# Side-chain preferences of a nanobody modelled against elongation factor Ts

The target is elongation factor Ts from Candidatus Beckwithbacteria.

Target sequence: MVKPISLKQIKRLREATGVGIMEAKKALAESGGKETKAKELLKQWGIAKLAGREDKATDEGQVFAYVHHDGRLGSLVKLTCETDFVARSAEFRVLGKELALQAAAMEPKNPAALLKQTYVREPDKTVAELISATAVKVKEKITVAEIIRLAV

Starting nanobody sequence: EVQLVESGGGLVQPGGSLRLSCAASGFTDIRKYLIHWVRRAPGKGEELVARLVPKLGFTYYADSVKGRFTISADISKNTAYLQMNSLRVEDTAVYYCARIRPSEPTTLIRDPGAHWGQGTLVTVSS

In silico complex, binder last:
């Protein structure tokens, strides 16, 4: 006998994982209502879902800025993703702010160069790896569309 | 021509301290570059020991030296420093200073875009 999935379980799972209502409901249904197993399923599905998303359009996003405290250095990064939901997420904003800082600090010539740089806070990671980690979390393709840097 | 000259290496007992210097000539503003200290021990590859981003003041240290080593720069002297405290036998290596263009950061000695000094030998032995 299949137990009904409660709205409280769905809310807790969404808060813990950041996924949509339908994905949370599906994961709880397939895990027999067990939230720990549902979280593991969602992680596995996120990795599989990113496979093959290379051709997805990224028409949503935000522009992120960094201006150094002395006012002599600043940058803009246009970061795009597939949906407005992800564009407004905390994970997307944290990434975007870090990429703006990276662009100011490391002077990439263009988005492709940015992706190849070592991350300013952790040189054993590339910027591409940093972006990929967020993309797995939010289950969407994320693209650095444009970079502008100014200095005096 | 860009020249980097490391100095301050030598023989020291475990627990001792050394301060390495990296004097740069041929460019007018050390703040335009990243500064790396890299070491190479016999039979081992290169290891990025410390990185300084002078323009923004960010520092990075390898876990093997964190809390014991400090990277710094004196902009007016165009010189970078590596203060090495609580030295261990495992810190024995040739230490290289490198200036790195921000857009093309690298820790590899073989990278043709990196400018390296001749290195200074640090030997930690009882």
């Amino acid at each position: 006998m299949v137990k009904p999935i409660s709205l409280k379980q769905i809310k807790r799972l969404r808060e813990a994982t950041g996924v949509g209502i339908m994905e949370a409901k599906k994961a709880l249904a397939e895990s027999g209502g067990k939230e720990t197993k549902a979280k593991e399923l969602l992680k596995q599905w996120g990795i599989a879902k990113l496979a093959g998303r290379e051709d997805k359009a990224t028409d949503e996003g935000q522009v992120f800025a960094y201006v150094h405290h002395d006012g002599r250095l600043g940058s803009l990064v246009k970061l795009t993703c597939e949906t407005d939901f992800v564009a407004r997420s905390a994970e997307f904003r944290v990434l975007g702010k870090e990429l703006a800082l990276q662009a100011a600090a490391m002077e990439p010539k263009n988005p492709a160069a940015l992706l190849k740089q070592t991350y300013v806070r952790e040189p054993d990671k590339t910027v591409a790896e940093l972006i990929s980690a967020t993309a797995v979390k939010v289950k969407e393709k994320i693209t650095v569309a444009e970079i502008i840097r100014l200095a005096v | 021509e860009v020249q980097l000259v490391e100095s301050g290496g030598g023989l020291v007992q475990p627990g001792g301290s050394l301060r390495l210097s990296c004097a740069a000539s041929g460019f007018t503003d050390i703040r335009k570059y990243l500064i790396h200290w890299v070491r190479r021990a016999p039979g081992k590859g290169e290891e990025l020991v410390a990185r300084l981003v002078p323009k923004l003041g960010f520092t990075y240290y390898a876990d093997s030296v964190k809390g014991r080593f400090t990277i710094s720069a004196d902009i007016s002297k165009n010189t970078a420093y590596l203060q090495m405290n609580s030295l261990r036998v495992e810190d024995t290596a040739v230490y290289y200073c490198a200036r790195i263009r921000p857009s093309e950061p690298t820790t590899l000695i073989r990278d043709p875009g990196a400018h390296w000094g001749q290195g200074t030998l640090v030997t930690v032995s009882s």

All structures and effects on binding described here are predicted by computation, and none has been measured.

## CDR2 and CDR1 against nonpolar target residues

For the first candidate, F58E, the prediction is that binding goes down. In the starting design, Phe58 of the binder's CDR2 rests against the target's Leu101 and Val120. With glutamate there, the model finds no reliable pose, plausibly because a charged group is costly to bury against nonpolar side chains. The starting sequence remains the working design.

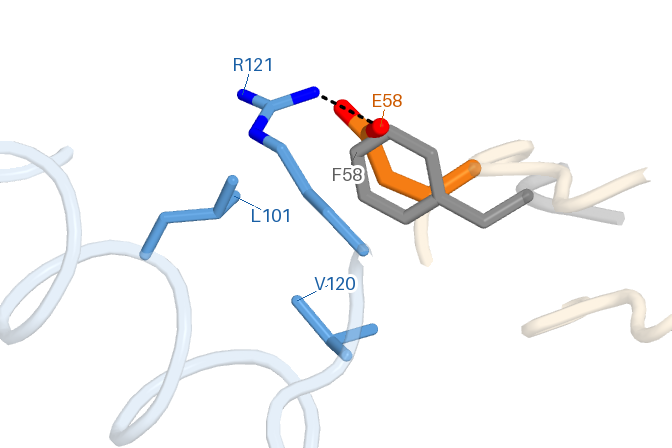
F58E beside target Leu101, Val120 and Arg121, with the old side chain in gray, the new one in orange and target residues in blue. Each close-up shows one of several predicted models, with close polar atoms joined by dashes; only those that persist from model to model count as bonds in the text.

The binder bearing L34S is predicted to hold the target far less well than the working design. Leu34, in CDR1, lies against target Met106, and the serine variant cannot be placed with confidence. A small polar side chain probably leaves the methionine uncovered, and leucine is retained.

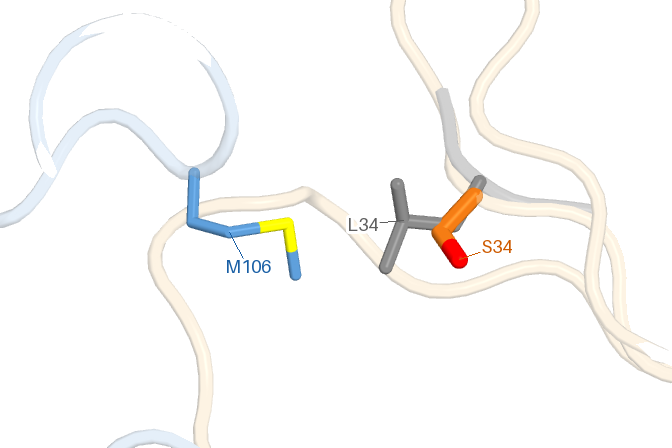
L34S beside target Met106.

## CDR3 near the target's Met106

Given P102R, the model expects essentially unaltered binding. Pro102, in CDR3, touches target Met106 and Glu107. Arginine instead forms a hydrogen bond to the backbone of target Ala105, but approaches the like charge of target Arg149, while binder Lys55 trades its proximity to Arg149 for target Arg72. Gains and costs may cancel, and the replacement is not kept.

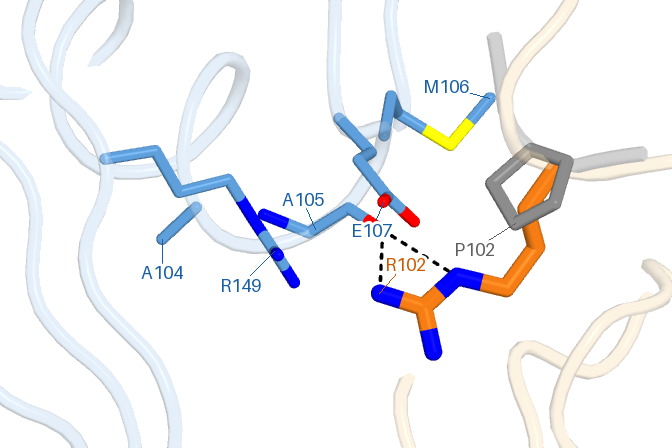
P102R with target Ala105, Met106, Glu107 and Arg149.

## CDR2 on the target's strands, helix and loops

The L56F variant probably binds better, according to the model. Leu56, in CDR2, contacts target His68, Leu73 and Ala105. Phenylalanine keeps these partners and also reaches Tyr66, Leu101 and Ala104, while the backbone of binder Lys55 gains a hydrogen bond to target His68. The ring appears to fill a largely hydrophobic pocket between strands and helix more completely, and L56F enters the working design.

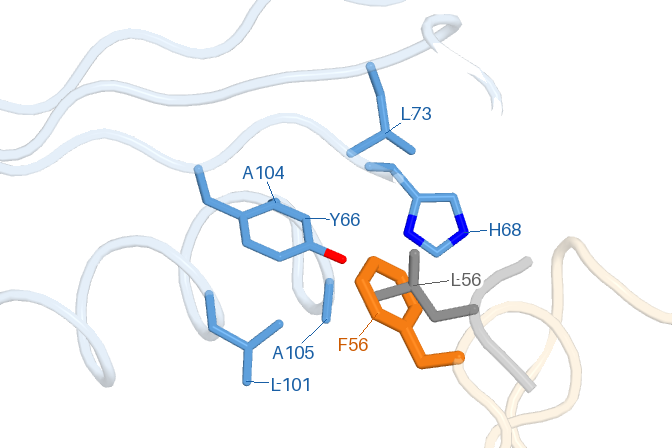
L56F among target Tyr66, His68, Leu73, Leu101, Ala104 and Ala105.

For K55L, predicted binding is flat. The binder's Lys55 now forms a salt bridge with target Asp70 and leans on Leu73. Leucine loses both but preserves the backbone hydrogen bond to His68, and binder Pro105 picks up target Met106. The lysine side chain thus seems to add little on balance, although it stays in place.

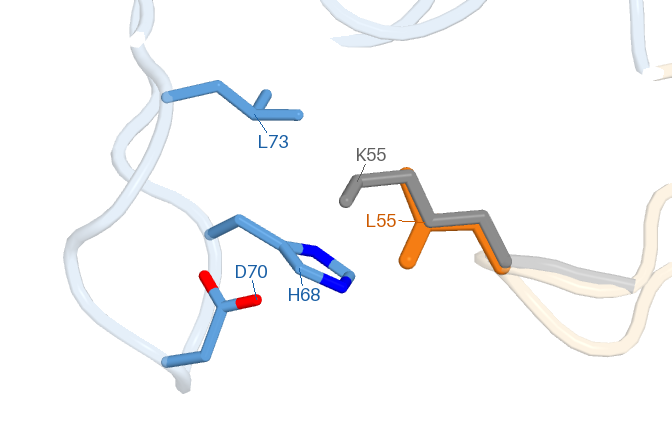
K55L near target His68, Asp70 and Leu73.

The candidate carrying F58R is expected to bind far more weakly than the working design. Phe58 at this stage lies against target Leu101, Val120 and Arg121, whereas the arginine variant has no dependable pose and is rejected. Both signs of charge have now fared poorly here, which suggests a need for nonpolar contact. Repulsion from Arg121 may add to the cost.

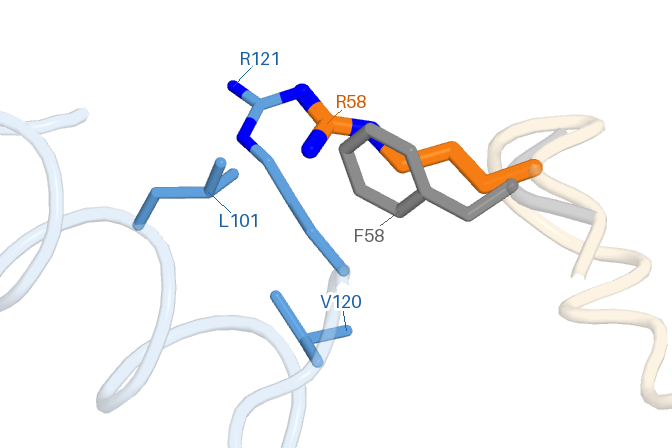
F58R laid onto the earlier design's pose, with target Leu101, Val120 and Arg121.

With R51E, the model anticipates diminished binding. Arg51, in CDR2, forms hydrogen bonds to target Thr118 and the backbone of Tyr119 and Val120, and it rests on Pro123. Glutamate keeps only the proline contact, presumably because it cannot donate hydrogen bonds to backbone carbonyls. Arginine is retained.

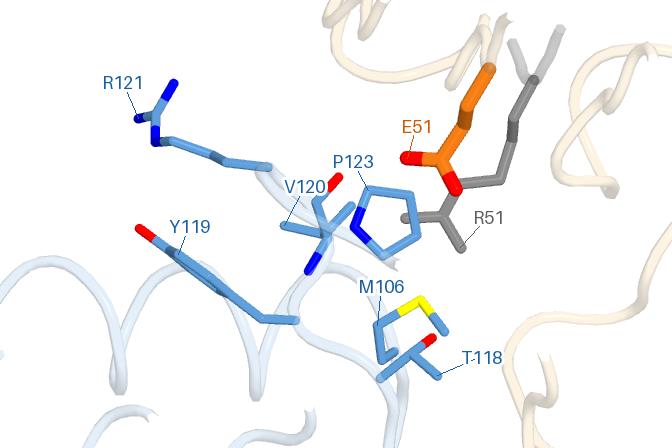
R51E beside target Thr118, Tyr119, Val120 and Pro123.

The R51L variant is predicted to bind far worse. Leucine's side chain can make none of arginine's hydrogen bonds, and no convincing complex emerges. Nonpolar bulk seems a poor match for the polar groups of this target loop, so the candidate is set aside.

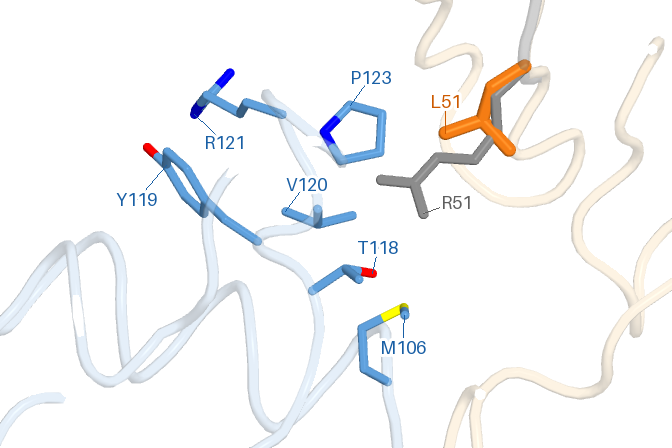
R51L superimposed on the earlier design's pose, with target Thr118, Tyr119, Val120 and Pro123.

## CDR3 and CDR2 along the target's loop from Gln117 to Thr126

For P105A, the computed verdict is that binding goes up. The binder's Pro105, in CDR3, sits against target Gln117, whereas alanine only grazes Met106 and Thr118. Its own contacts therefore do not explain the gain. Binder Thr107 does acquire a contact with target Asp124, so removing the rigid proline may let CDR3 settle more favorably. P105A is carried forward.

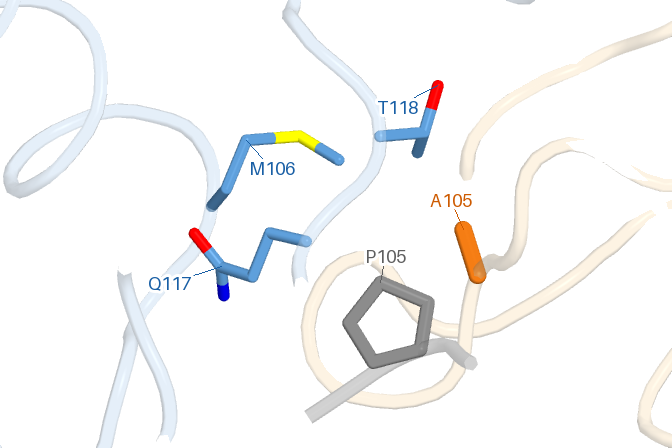
P105A near target Met106, Gln117 and Thr118.

The binder bearing F58I is modelled as holding the target better than the working design. Isoleucine keeps the contacts with target Leu101 and Val120 and gives up Arg121, while binder Thr107 gains target Thr126. This patch apparently needs hydrophobic character without requiring a ring, and a compact branched side chain may fit it more easily. F58I joins the working design.

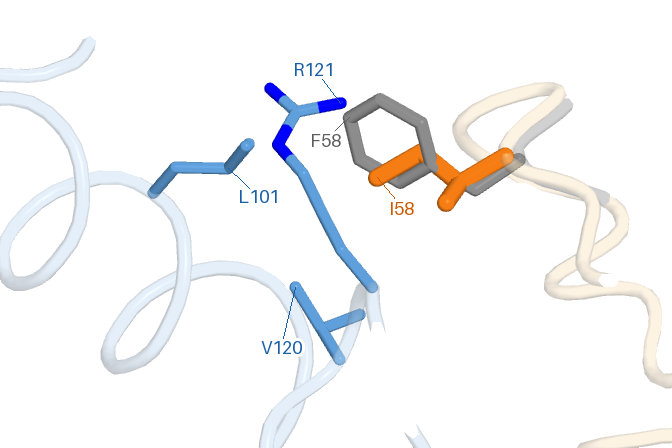
F58I with target Leu101, Val120 and Arg121.

Given R51Y, the model expects greatly diminished binding. The tyrosine variant yields no trustworthy pose and is discarded. A rigid ring with a single hydroxyl probably cannot reproduce the hydrogen bonds that arginine spreads across target Thr118, Tyr119 and Val120.

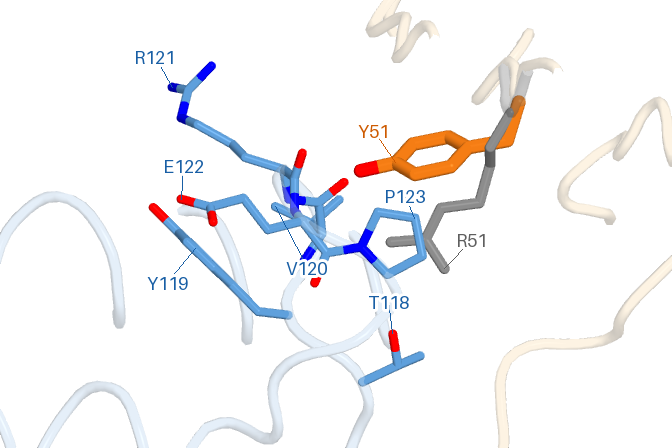
R51Y laid onto the earlier design's pose, alongside target residues Thr118 to Pro123.

## The pocket around binder position 56

The F56Y variant is likely, by the model's estimate, to bind far worse. Tyrosine still touches target Tyr66, His68, Leu73 and Ala105, but it loses Leu101 and exchanges packing against Ala104 for a hydrogen bond to that residue's backbone. Elsewhere, binder Lys55 comes to rest on target His68, and binder Thr107 leaves target Lys125. The new bond may not repay the cost of burying a hydroxyl in a snug pocket, and phenylalanine stays.

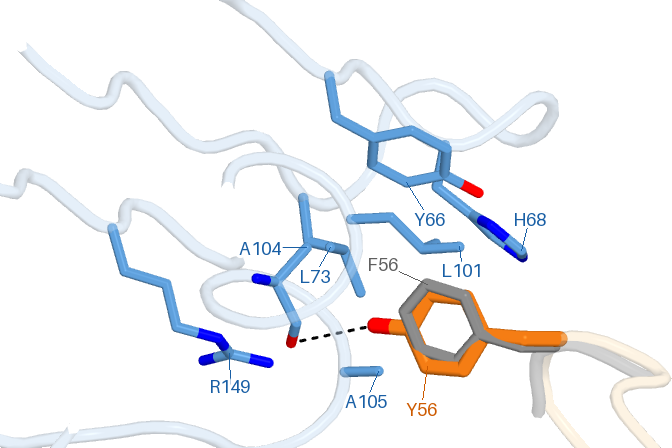
F56Y among target Tyr66, His68, Leu73, Leu101, Ala104 and Ala105.

For F56N, predicted binding is sharply down. Of the pocket residues, asparagine reaches only His68, and binder Ser103 and Thr107 lose target Glu107 and Thr126, respectively. Binder Lys55 gains a salt bridge with Glu107 but also nears the positive charge of target Arg149. The small polar amide seems to leave the pocket underfilled, and it is not adopted.

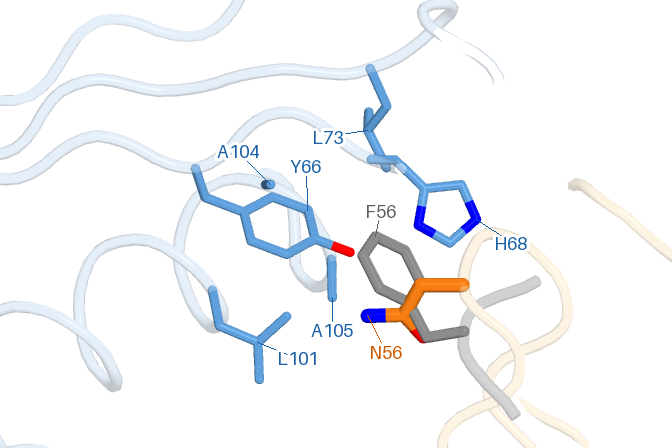
F56N with target Tyr66, His68, Leu73, Leu101, Ala104 and Ala105.

## CDR3 side chains facing the target's loops

The candidate carrying P102V is predicted to bind about as well as the working design. Valine keeps proline's contact with target Met106 and adds Glu107, which also forms a salt bridge with binder Lys32. These additions bring no evident advantage, consistent with a tolerant position, and proline remains.

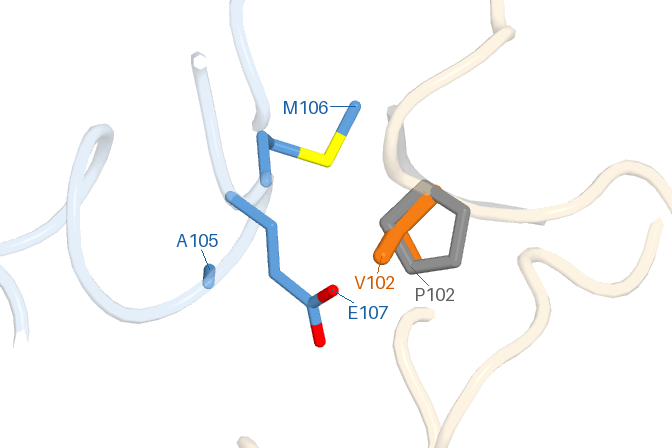
P102V beside target Ala105, Met106 and Glu107.

With T107K, the model anticipates little change in binding. The binder's Thr107 lies against target Thr118, Asp124, Lys125 and Thr126, whereas lysine merely brushes Thr118. The loss may be offset nearby, since the backbone of binder Ala105 gains hydrogen bonds to target Thr118 and binder Pro102 reaches target Glu107. Threonine is kept.

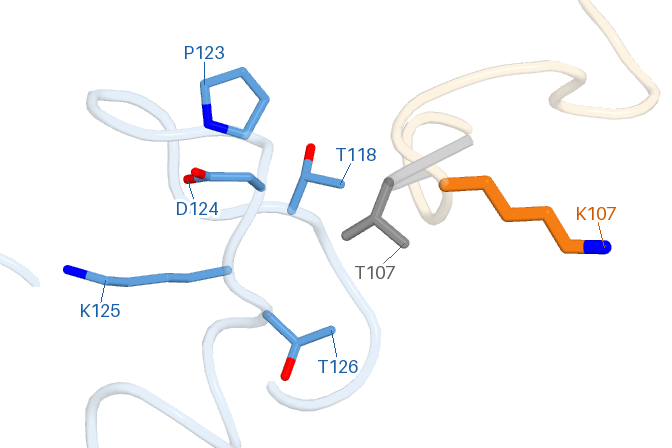
T107K near target Thr118, Asp124, Lys125 and Thr126.

## CDR2 at the loop backbone and the pocket

The R51K variant probably binds worse, on the computed evidence. Lysine preserves the positive charge, the contact with target Pro123 and the hydrogen bond to the Val120 backbone, but not the bonds to Thr118 and Tyr119. Binder Ser103 and Thr107 also part from target Glu107 and Thr126. Charge alone appears insufficient without arginine's broad guanidinium group, so Arg51 stays.

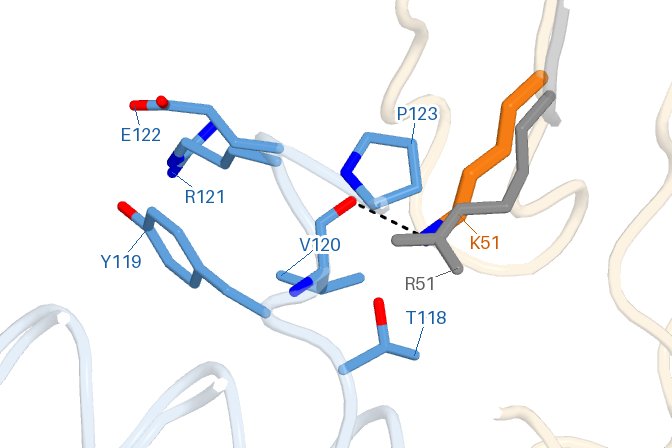
R51K alongside target residues Thr118 to Pro123.

For F56G, the prediction is a steep fall in binding. Glycine has only glancing contact with target Tyr66 and His68. Binder Lys55 loses its backbone bond to His68 and pairs with target Glu107 near the like-charged Arg149, while binder Ser103 loses its contact with Glu107. An emptied pocket is the likely cause, and the working design is unchanged.

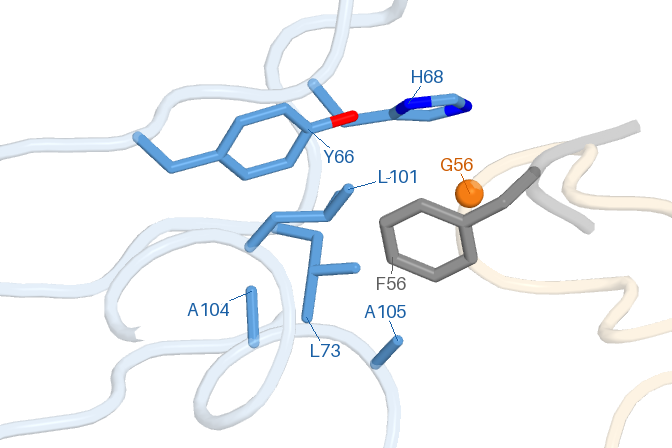
F56G among target Tyr66, His68, Leu73, Leu101, Ala104 and Ala105.

## The interface as a whole

The best design of the series carries L56F, F58I and P105A. It has a confidently modelled interface and is predicted to bind far better than the starting nanobody.

Final sequence: EVQLVESGGGLVQPGGSLRLSCAASGFTDIRKYLIHWVRRAPGKGEELVARLVPKFGITYYADSVKGRFTISADISKNTAYLQMNSLRVEDTAVYYCARIRPSEATTLIRDPGAHWGQGTLVTVSS

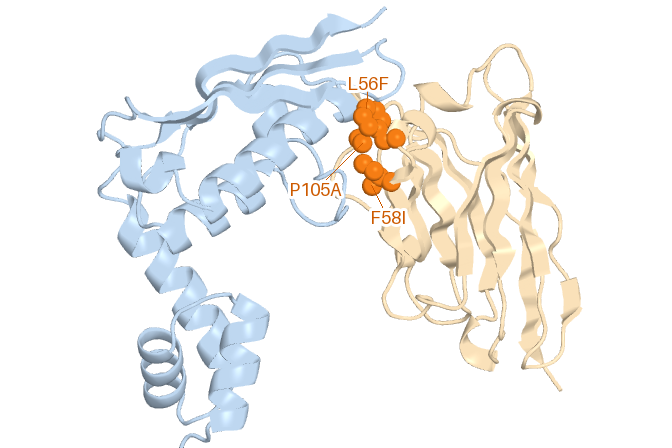
The final complex, with the target in pale blue, the binder in pale orange and the side chains that differ from the start as orange spheres.

The predictions favor an interface carried mainly by CDR2. Binder position 56 does best with phenylalanine, which fills the pocket lined by target Tyr66, His68, Leu73, Leu101, Ala104 and Ala105. Position 58 favors a hydrophobic side chain against target Leu101 and Val120, with isoleucine ahead of phenylalanine. Position 51 favors arginine, hydrogen-bonded to the target loop from Thr118 to Val120. Outside CDR2, the model prefers leucine to serine at position 34, against target Met106, and alanine to proline at position 105. Binder positions 55, 102 and 107 tolerate the replacements tried without benefiting from them.

The predictions argue against charge at position 58, and against shrinking Phe56 or adding a hydroxyl to it. They also disfavor every replacement tried for Arg51, including the conservative lysine.